# A minibinder on the helical face of a copepod proactivator polypeptide

The binder covers a largely hydrophobic surface formed by several target helices and the loops beside them. The target is a putative proactivator polypeptide from Calanoida, possibly a single domain of it, and the binder is a three-helix protein of 64 residues. Every structure and change in binding described here comes from computer prediction, with nothing measured in a laboratory.

Target sequence: MLRLFLLSCLFAAAVANNSDARNELTCEICVDIVTDIDNWITSDSTEDEIVHNVEQLCVTLGSLISGFEAICKAFIEAQLPNIIEGIVENNLNPLEVCTNIGVCP

Starting binder: NIPPKILAIIQFGSNAAGQLFERAEKEGDEETRKEGEKLEEAVEEFIKENLSEDEIEELIRIFN

In silico complex, binder last:
Amino acid sequence: MLRLFLLSCLFAAAVANNSDARNELTCEICVDIVTDIDNWITSDSTEDEIVHNVEQLCVTLGSLISGFEAICKAFIEAQLPNIIEGIVENNLNPLEVCTNIGVCP
Amino acid sequence: NIPPKILAIIQFGSNAAGQLFERAEKEGDEETRKEGEKLEEAVEEFIKENLSEDEIEELIRIFN
């Protein structure tokens, strides 16, 4: 049953390309998360410290909105290497990082 | 009416899972597919925790 809901969401996400108001809200969440990561990299944090800090960010977000911790952690597990690479090797700002991973237009 | 912040989180998780599934298909990468499945499951649980059945029906209409 809930798989139908997620398939519908995934289909809409795969088709939505850059001008949808839904993408703007999604983009804002990504930029907020990646901005925190960028600040930690700029402060010369180690990768272990960045992972720890991101996990704590996800815990904090989950305390505000039930269930968001799991979404946040799963996103980070999948994307953190790409996020770090974008910032460190390609000098991308948070918006550019989120655009490269497909969350922002 | 679904609260805007709840809707934004659902859209974020669903979009991110979709990108992972698309990448997994193109690259044949089972690990990326599993990461997408974890995110999909997290979104499903988030929906159950935060939305009523009437709101879930509204969500389906928004994404279809």

All edits are in the binder. Each mutant is made from, and compared with, the best design so far, called the template.

## The central patch and the loop beside it

Phe12, in the binder's first helix, rests on target Thr26, Ile29, Cys30, Ile71, Phe75 and Val103, while Ala17 makes no lasting contact. How are F12M and A17G predicted to affect complex formation?

It is predicted to be strongly disfavoured, so both edits are dropped. Met12 keeps only target Thr26. A flexible chain probably fills this patch less well than a ring, and glycine may also loosen the helix.

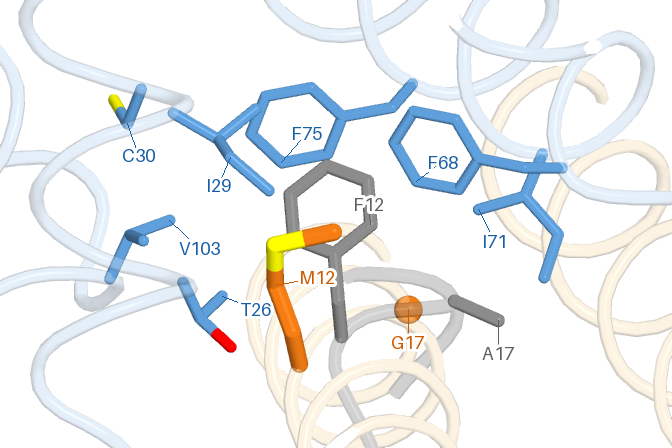
F12M and A17G, with target residues including Thr26, Ile71 and Phe75; in close-ups, old side chains are gray, new ones orange and target residues blue. In every panel, a dashed line is a polar contact in that particular model; only those that persist from model to model count as bonds in the text.

Phe46, in the second helix, lies against target Ile65, Ser66, Gly67, Phe68 and Ile71. If we swap in F46L, plus F12Y at the central patch, does the binder hold on differently?

Yes, its predicted hold is far weaker, and the template stays. The model cannot place this mutant reliably. Burying a hydroxyl and shortening position 46 could each be costly.

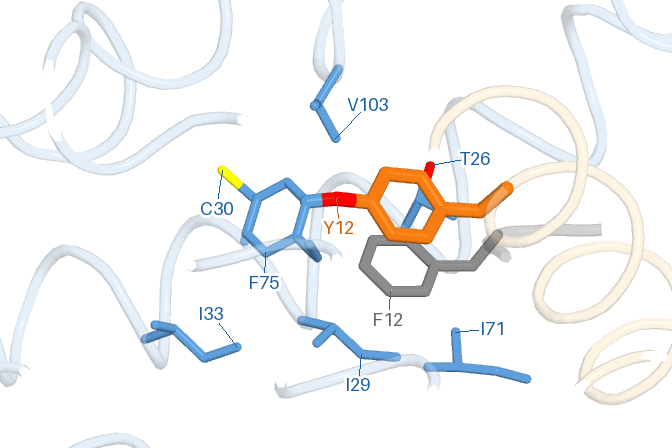
F12Y, with target residues including Ile29, Ile33, Ile71 and Phe75.

Lys48 has no regular partner on the target. Would K48H, with F46L at the target's Ile65–Phe68 loop, be expected to raise or lower binding?

Lower it, most likely, so neither is kept. His48 hydrogen-bonds to target Arg3, but Leu46 retains only Gly67 and Ile71. Leucine seems unable to span the loop as the ring does.

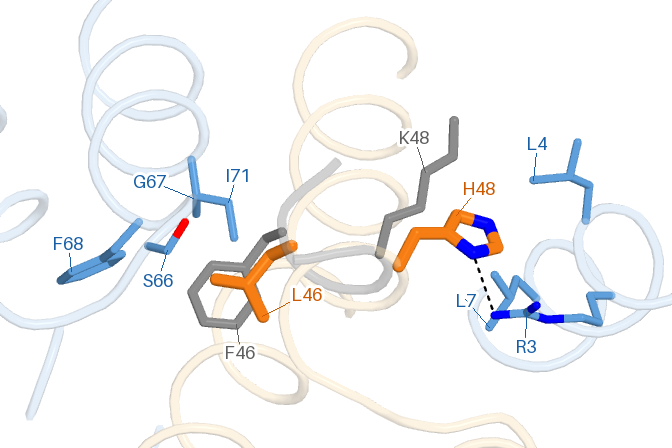
F46L and K48H, with target residues including Arg3, Gly67, Phe68 and Ile71.

Ala42 sits against target Ala70 and Ile71, whereas Glu41 and third-helix Ile60 lack stable contacts. Is the E41R, A42G, I60V mutant predicted to bind worse than the template?

Yes, much worse, and it is discarded. Gly42 only grazes target Ile71, although Val60 reaches target Leu6. Losing the methyl group may cost both packing and helix stability, but the other edits could contribute.

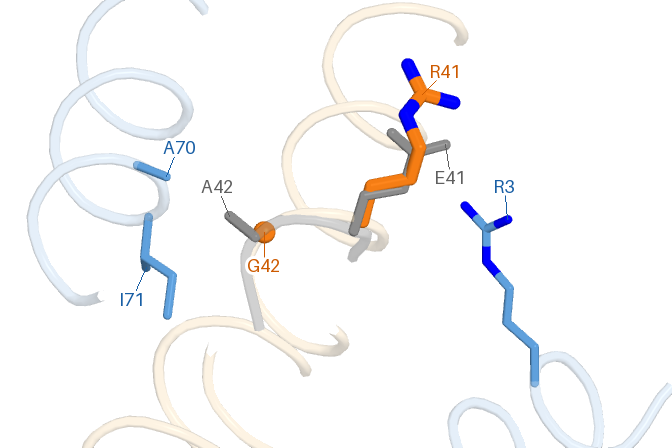
A42G and E41R, with target Arg3, Ala70 and Ile71.

## Along the first helix

Ala8 contacts target Leu25, and Gln11 brushes target Thr26. Would A8L and Q11R strengthen the binder's grip?

No, the predicted grip weakens, and the template stands. Leu8 extends to target Thr26 and Ile29, while Arg11 still only brushes Thr26. The contacts do not explain the loss, and extra packing is evidently no guarantee of improvement.

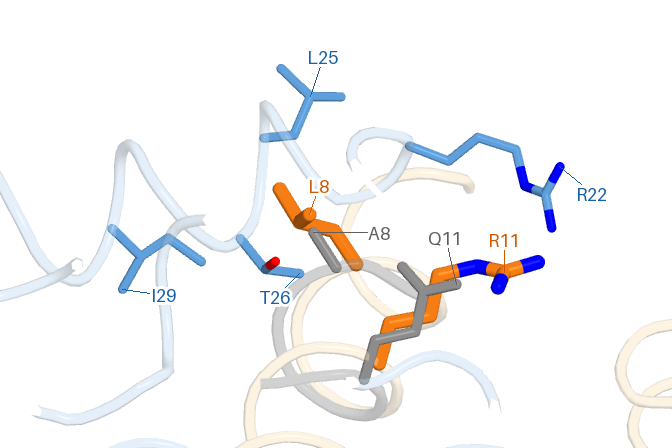
A8L and Q11R, with target Arg22, Leu25, Thr26 and Ile29.

Ala16 touches target Phe75, while Lys5 and Glu55 have no consistent partners. What is the net effect of K5I, A16I and E55Q?

A net gain in predicted binding, making this mutant the template. Ile16 adds target Ile101 and Val103, and Ile5 lightly meets target Ile29 and Ile65. Binder Gln11 and Phe63 engage target Arg22, though Phe12 leaves Val103. Isoleucine plausibly fills hydrophobic space that alanine leaves open, but no edit can take sole credit.

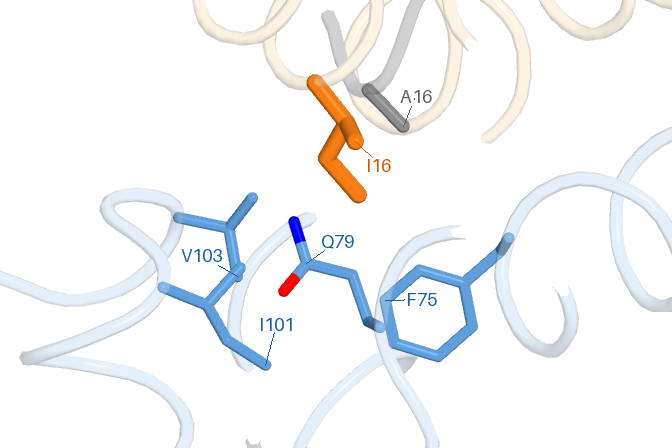
A16I, with target Phe75, Gln79, Ile101 and Val103.

## Across the helical face

Phe46 spans the target loop, while Ile47 and Asn64 make no sustained contact. What do F46M, I47W and N64L do to complex formation?

It is predicted to be heavily disfavoured, leaving the template unchanged. The binder shifts, Met46 holds only target Gly67 and Ile71, and the other new residues find no partner. Reduced coverage of the loop is again a likely contributor.

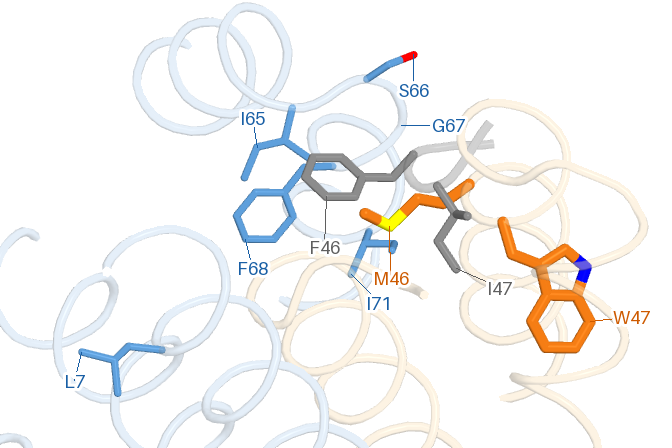
F46M and I47W, with target residues including Leu7, Ile65, Gly67 and Ile71.

Ala8 lies against target Leu25 with a backbone hydrogen bond to Thr26, and Phe12 occupies the central patch. If we swap in A8K and F12L, does the hold change?

Yes, the model has the binder losing much of its hold, so the edits are abandoned. No dependable bound arrangement emerges. Lysine may bring charge into a tight, nonpolar spot, and leucine may underfill the patch.

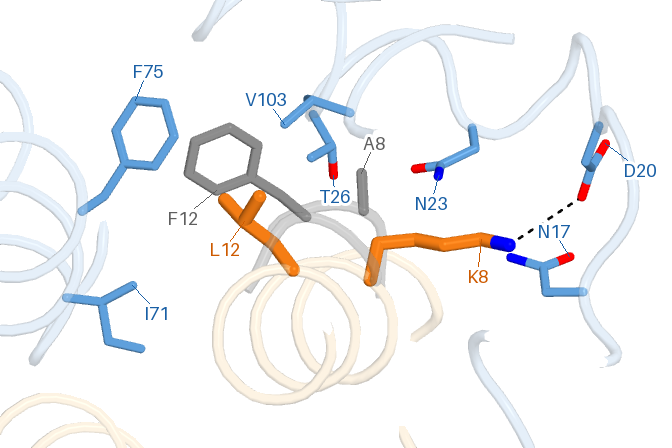
F12L and A8K, with target residues including Asn23, Thr26, Ile71 and Phe75.

Gly13 skims target Ile71, Asn15 skims target Ala14 and Asn18, and second-helix Glu35 rests on target Ala78. Would G13L, N15H and E35D be expected to raise or lower binding?

Lower it sharply, most likely, and none is retained. The binder's placement becomes uncertain. Leucine might not fit where glycine approaches the target so closely, but this remains conjecture.

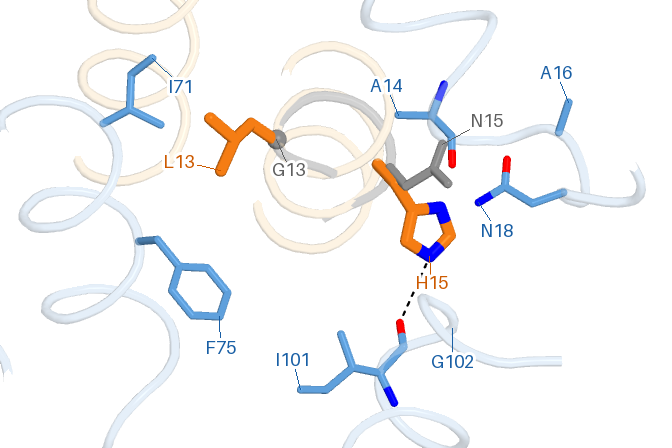
N15H and G13L, with target residues including Ala14, Asn18 and Ile71.

## The edges of the interface

Ser14 lightly touches target Phe11 and Ala14, Glu53 has no fixed partner, and third-helix Phe63 contacts target Leu10 and Arg22. Is the S14D, E53A, F63M mutant worse at binding?

No, the two are comparable in the prediction, and the template remains. None of the new residues holds a contact, suggesting that the lost interactions contribute little.

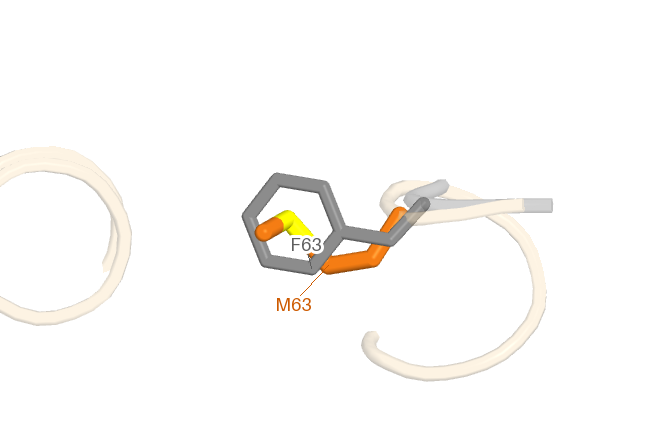
F63M, with the old binder laid onto the new pose and no target residue close enough to draw.

Gln19 contacts target Gly102 and hydrogen-bonds to its backbone, while Glu35 lies on target Ala78. Would Q19N and E35Q strengthen the grip?

Yes, predicted binding strengthens, and this mutant becomes the template. The shorter Asn19 bonds to the backbone of target Ile101 instead, and Gln35 stays on Ala78. The new bond may be better placed, or removing a negative charge near target Glu77 may help.

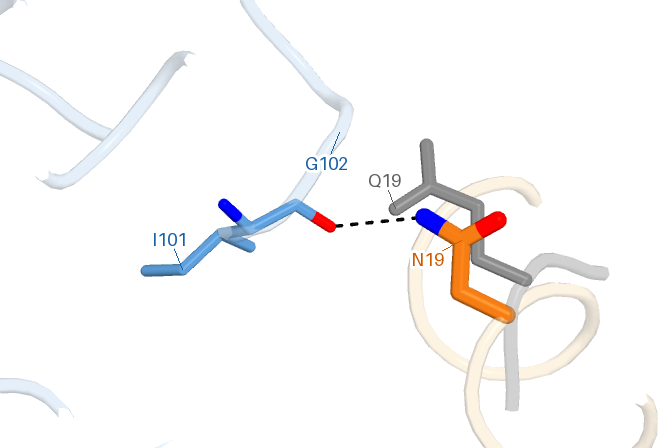
Q19N, with target Ile101 and Gly102.

## The second helix and its neighbours

Lys38 forms a salt bridge with target Glu77, and Phe46 covers the loop. What is the net effect of K38Y and F46Y?

A large net loss in predicted binding, so both are rejected. Tyr38 lies on target Ala74 and Glu77 but cannot pair charges. Tyr46 loses target Ile65 and Ser66, and binder Glu49 loses its hydrogen bond to Ser66. The missing salt bridge and the disturbed loop contacts could both matter.

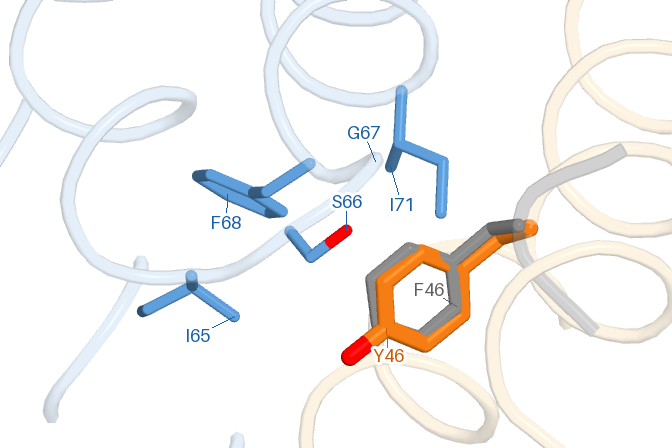
F46Y, with target Ile65, Ser66, Gly67, Phe68 and Ile71.

Val43 contacts target Ile71, while Asn1 at the binder's tip has no steady partner. How do N1S and V43T affect complex formation?

It is predicted to be favoured, and both edits enter the template. Thr43 only brushes target Ile71, Ser1 remains free, and binder Pro4 gains target Ala13. The contacts offer no clear explanation, though threonine does preserve valine's compact, branched shape.

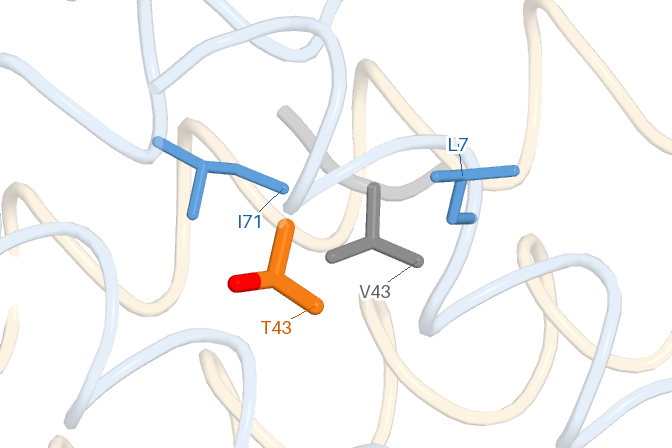
V43T, with target Leu7 and Ile71.

Gln11 now hydrogen-bonds to target Arg22, Asn23 and Thr26, Thr43 brushes target Ile71, and Asn50 bonds to the backbone of target Ser66. If we swap in Q11D, T43W and N50H, does the binder hold on differently?

Yes, it is predicted to lose hold, so the template is kept. His50 preserves its bond and Trp43 reaches target Leu10 and Phe11, but Asp11 retains only Thr26. Aspartate may be too short for glutamine's network, and tryptophan's bulk may alter how the binder sits.

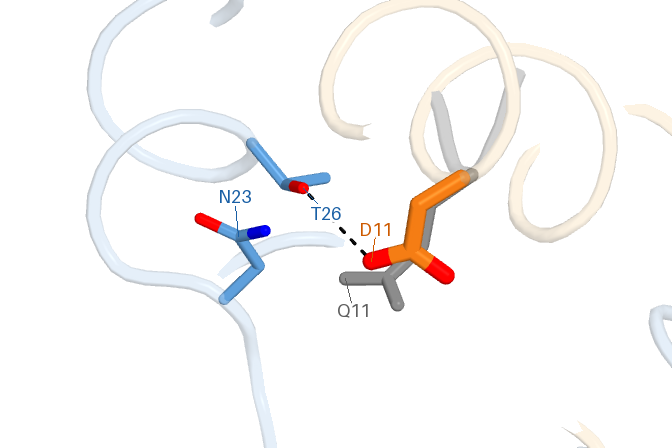
Q11D, with target Asn23 and Thr26 and the old binder laid onto the new pose.

Leu39 nestles against target Ile71 and Ala74, and Ala8 against target Leu25 and Thr26. Would A8L and L39F be expected to raise or lower binding?

Lower it greatly, most likely, and neither goes forward. The model settles on no trustworthy complex. Leu8 allowed a defined pose earlier, so crowding by Phe39 is a reasonable suspect, though the template has since changed.

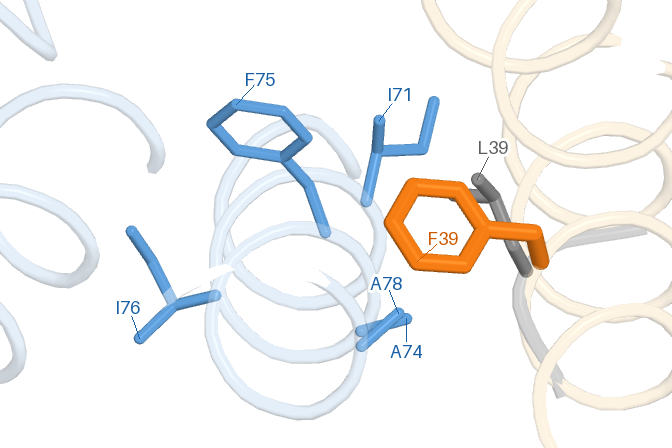
L39F, laid onto the earlier design's pose, with target residues including Ile71, Ala74 and Phe75.

Ser1 has no lasting contact, and Phe46 still covers the target loop and Ile71. Is the S1N, F46L mutant worse at binding than the template?

Yes, it is predicted to be worse and is set aside. Leu46 keeps target Gly67, Phe68 and Ile71 but loses Ile65 and Ser66, like every replacement here with a defined pose. That probably accounts for the decline, although restoring Asn1 may contribute.

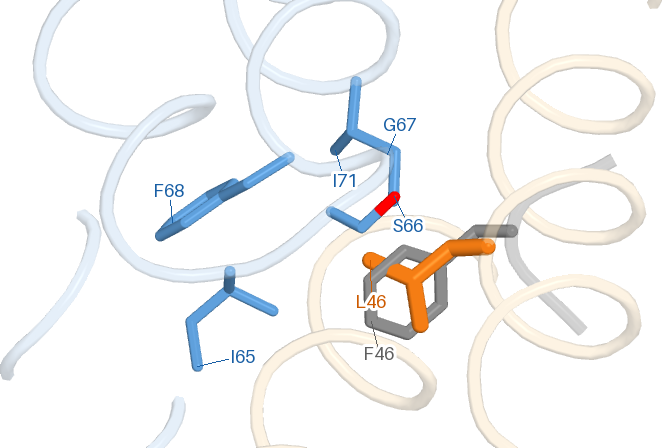
F46L, with target Ile65, Ser66, Gly67, Phe68 and Ile71.

## The whole interface

The best design carries N1S, K5I, A16I, Q19N, E35Q, V43T and E55Q. Its interface is modelled with confidence, and its predicted binding is far better than at the start.

Final binder: SIPPIILAIIQFGSNIAGNLFERAEKEGDEETRKQGEKLEEATEEFIKENLSEDQIEELIRIFN

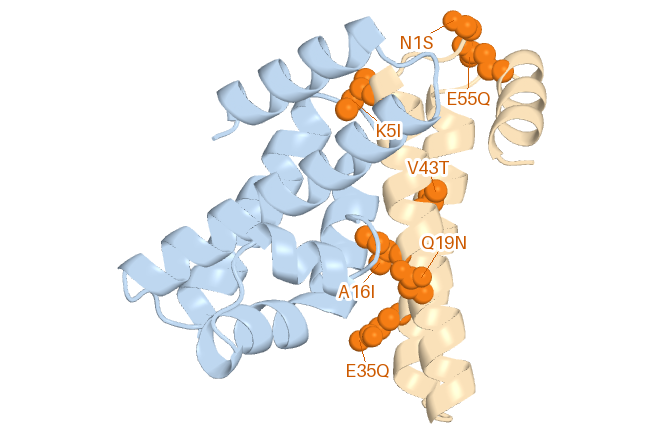
The final complex, with the target pale blue, the binder pale orange and side chains that differ from the start as orange spheres.

The predictions favour phenylalanine at binder position 12, against target Ile29, Cys30, Ile71 and Phe75, and at position 46, across the Ile65–Phe68 loop. Around these, they favour isoleucine at binder positions 5, 9 and 16, leucine at 20 and 39, and small residues at 8, 13, 42 and 43.

At the polar rim, the favoured design pairs binder Gln11 with target Arg22, Asn23 and Thr26, Asn19 with the target Ile101 backbone, Lys38 with target Glu77, and both Glu49 and Asn50 with target Ser66. It also places a neutral Gln35 on target Ala78.

Because the edits come in groups, these preferences are inferences. The predictions argue against replacing Phe12 or Phe46, even with tyrosine, and against adding bulk at close-fitting positions, introducing glycine into the helices, or giving up the rim's hydrogen bonds and salt bridge.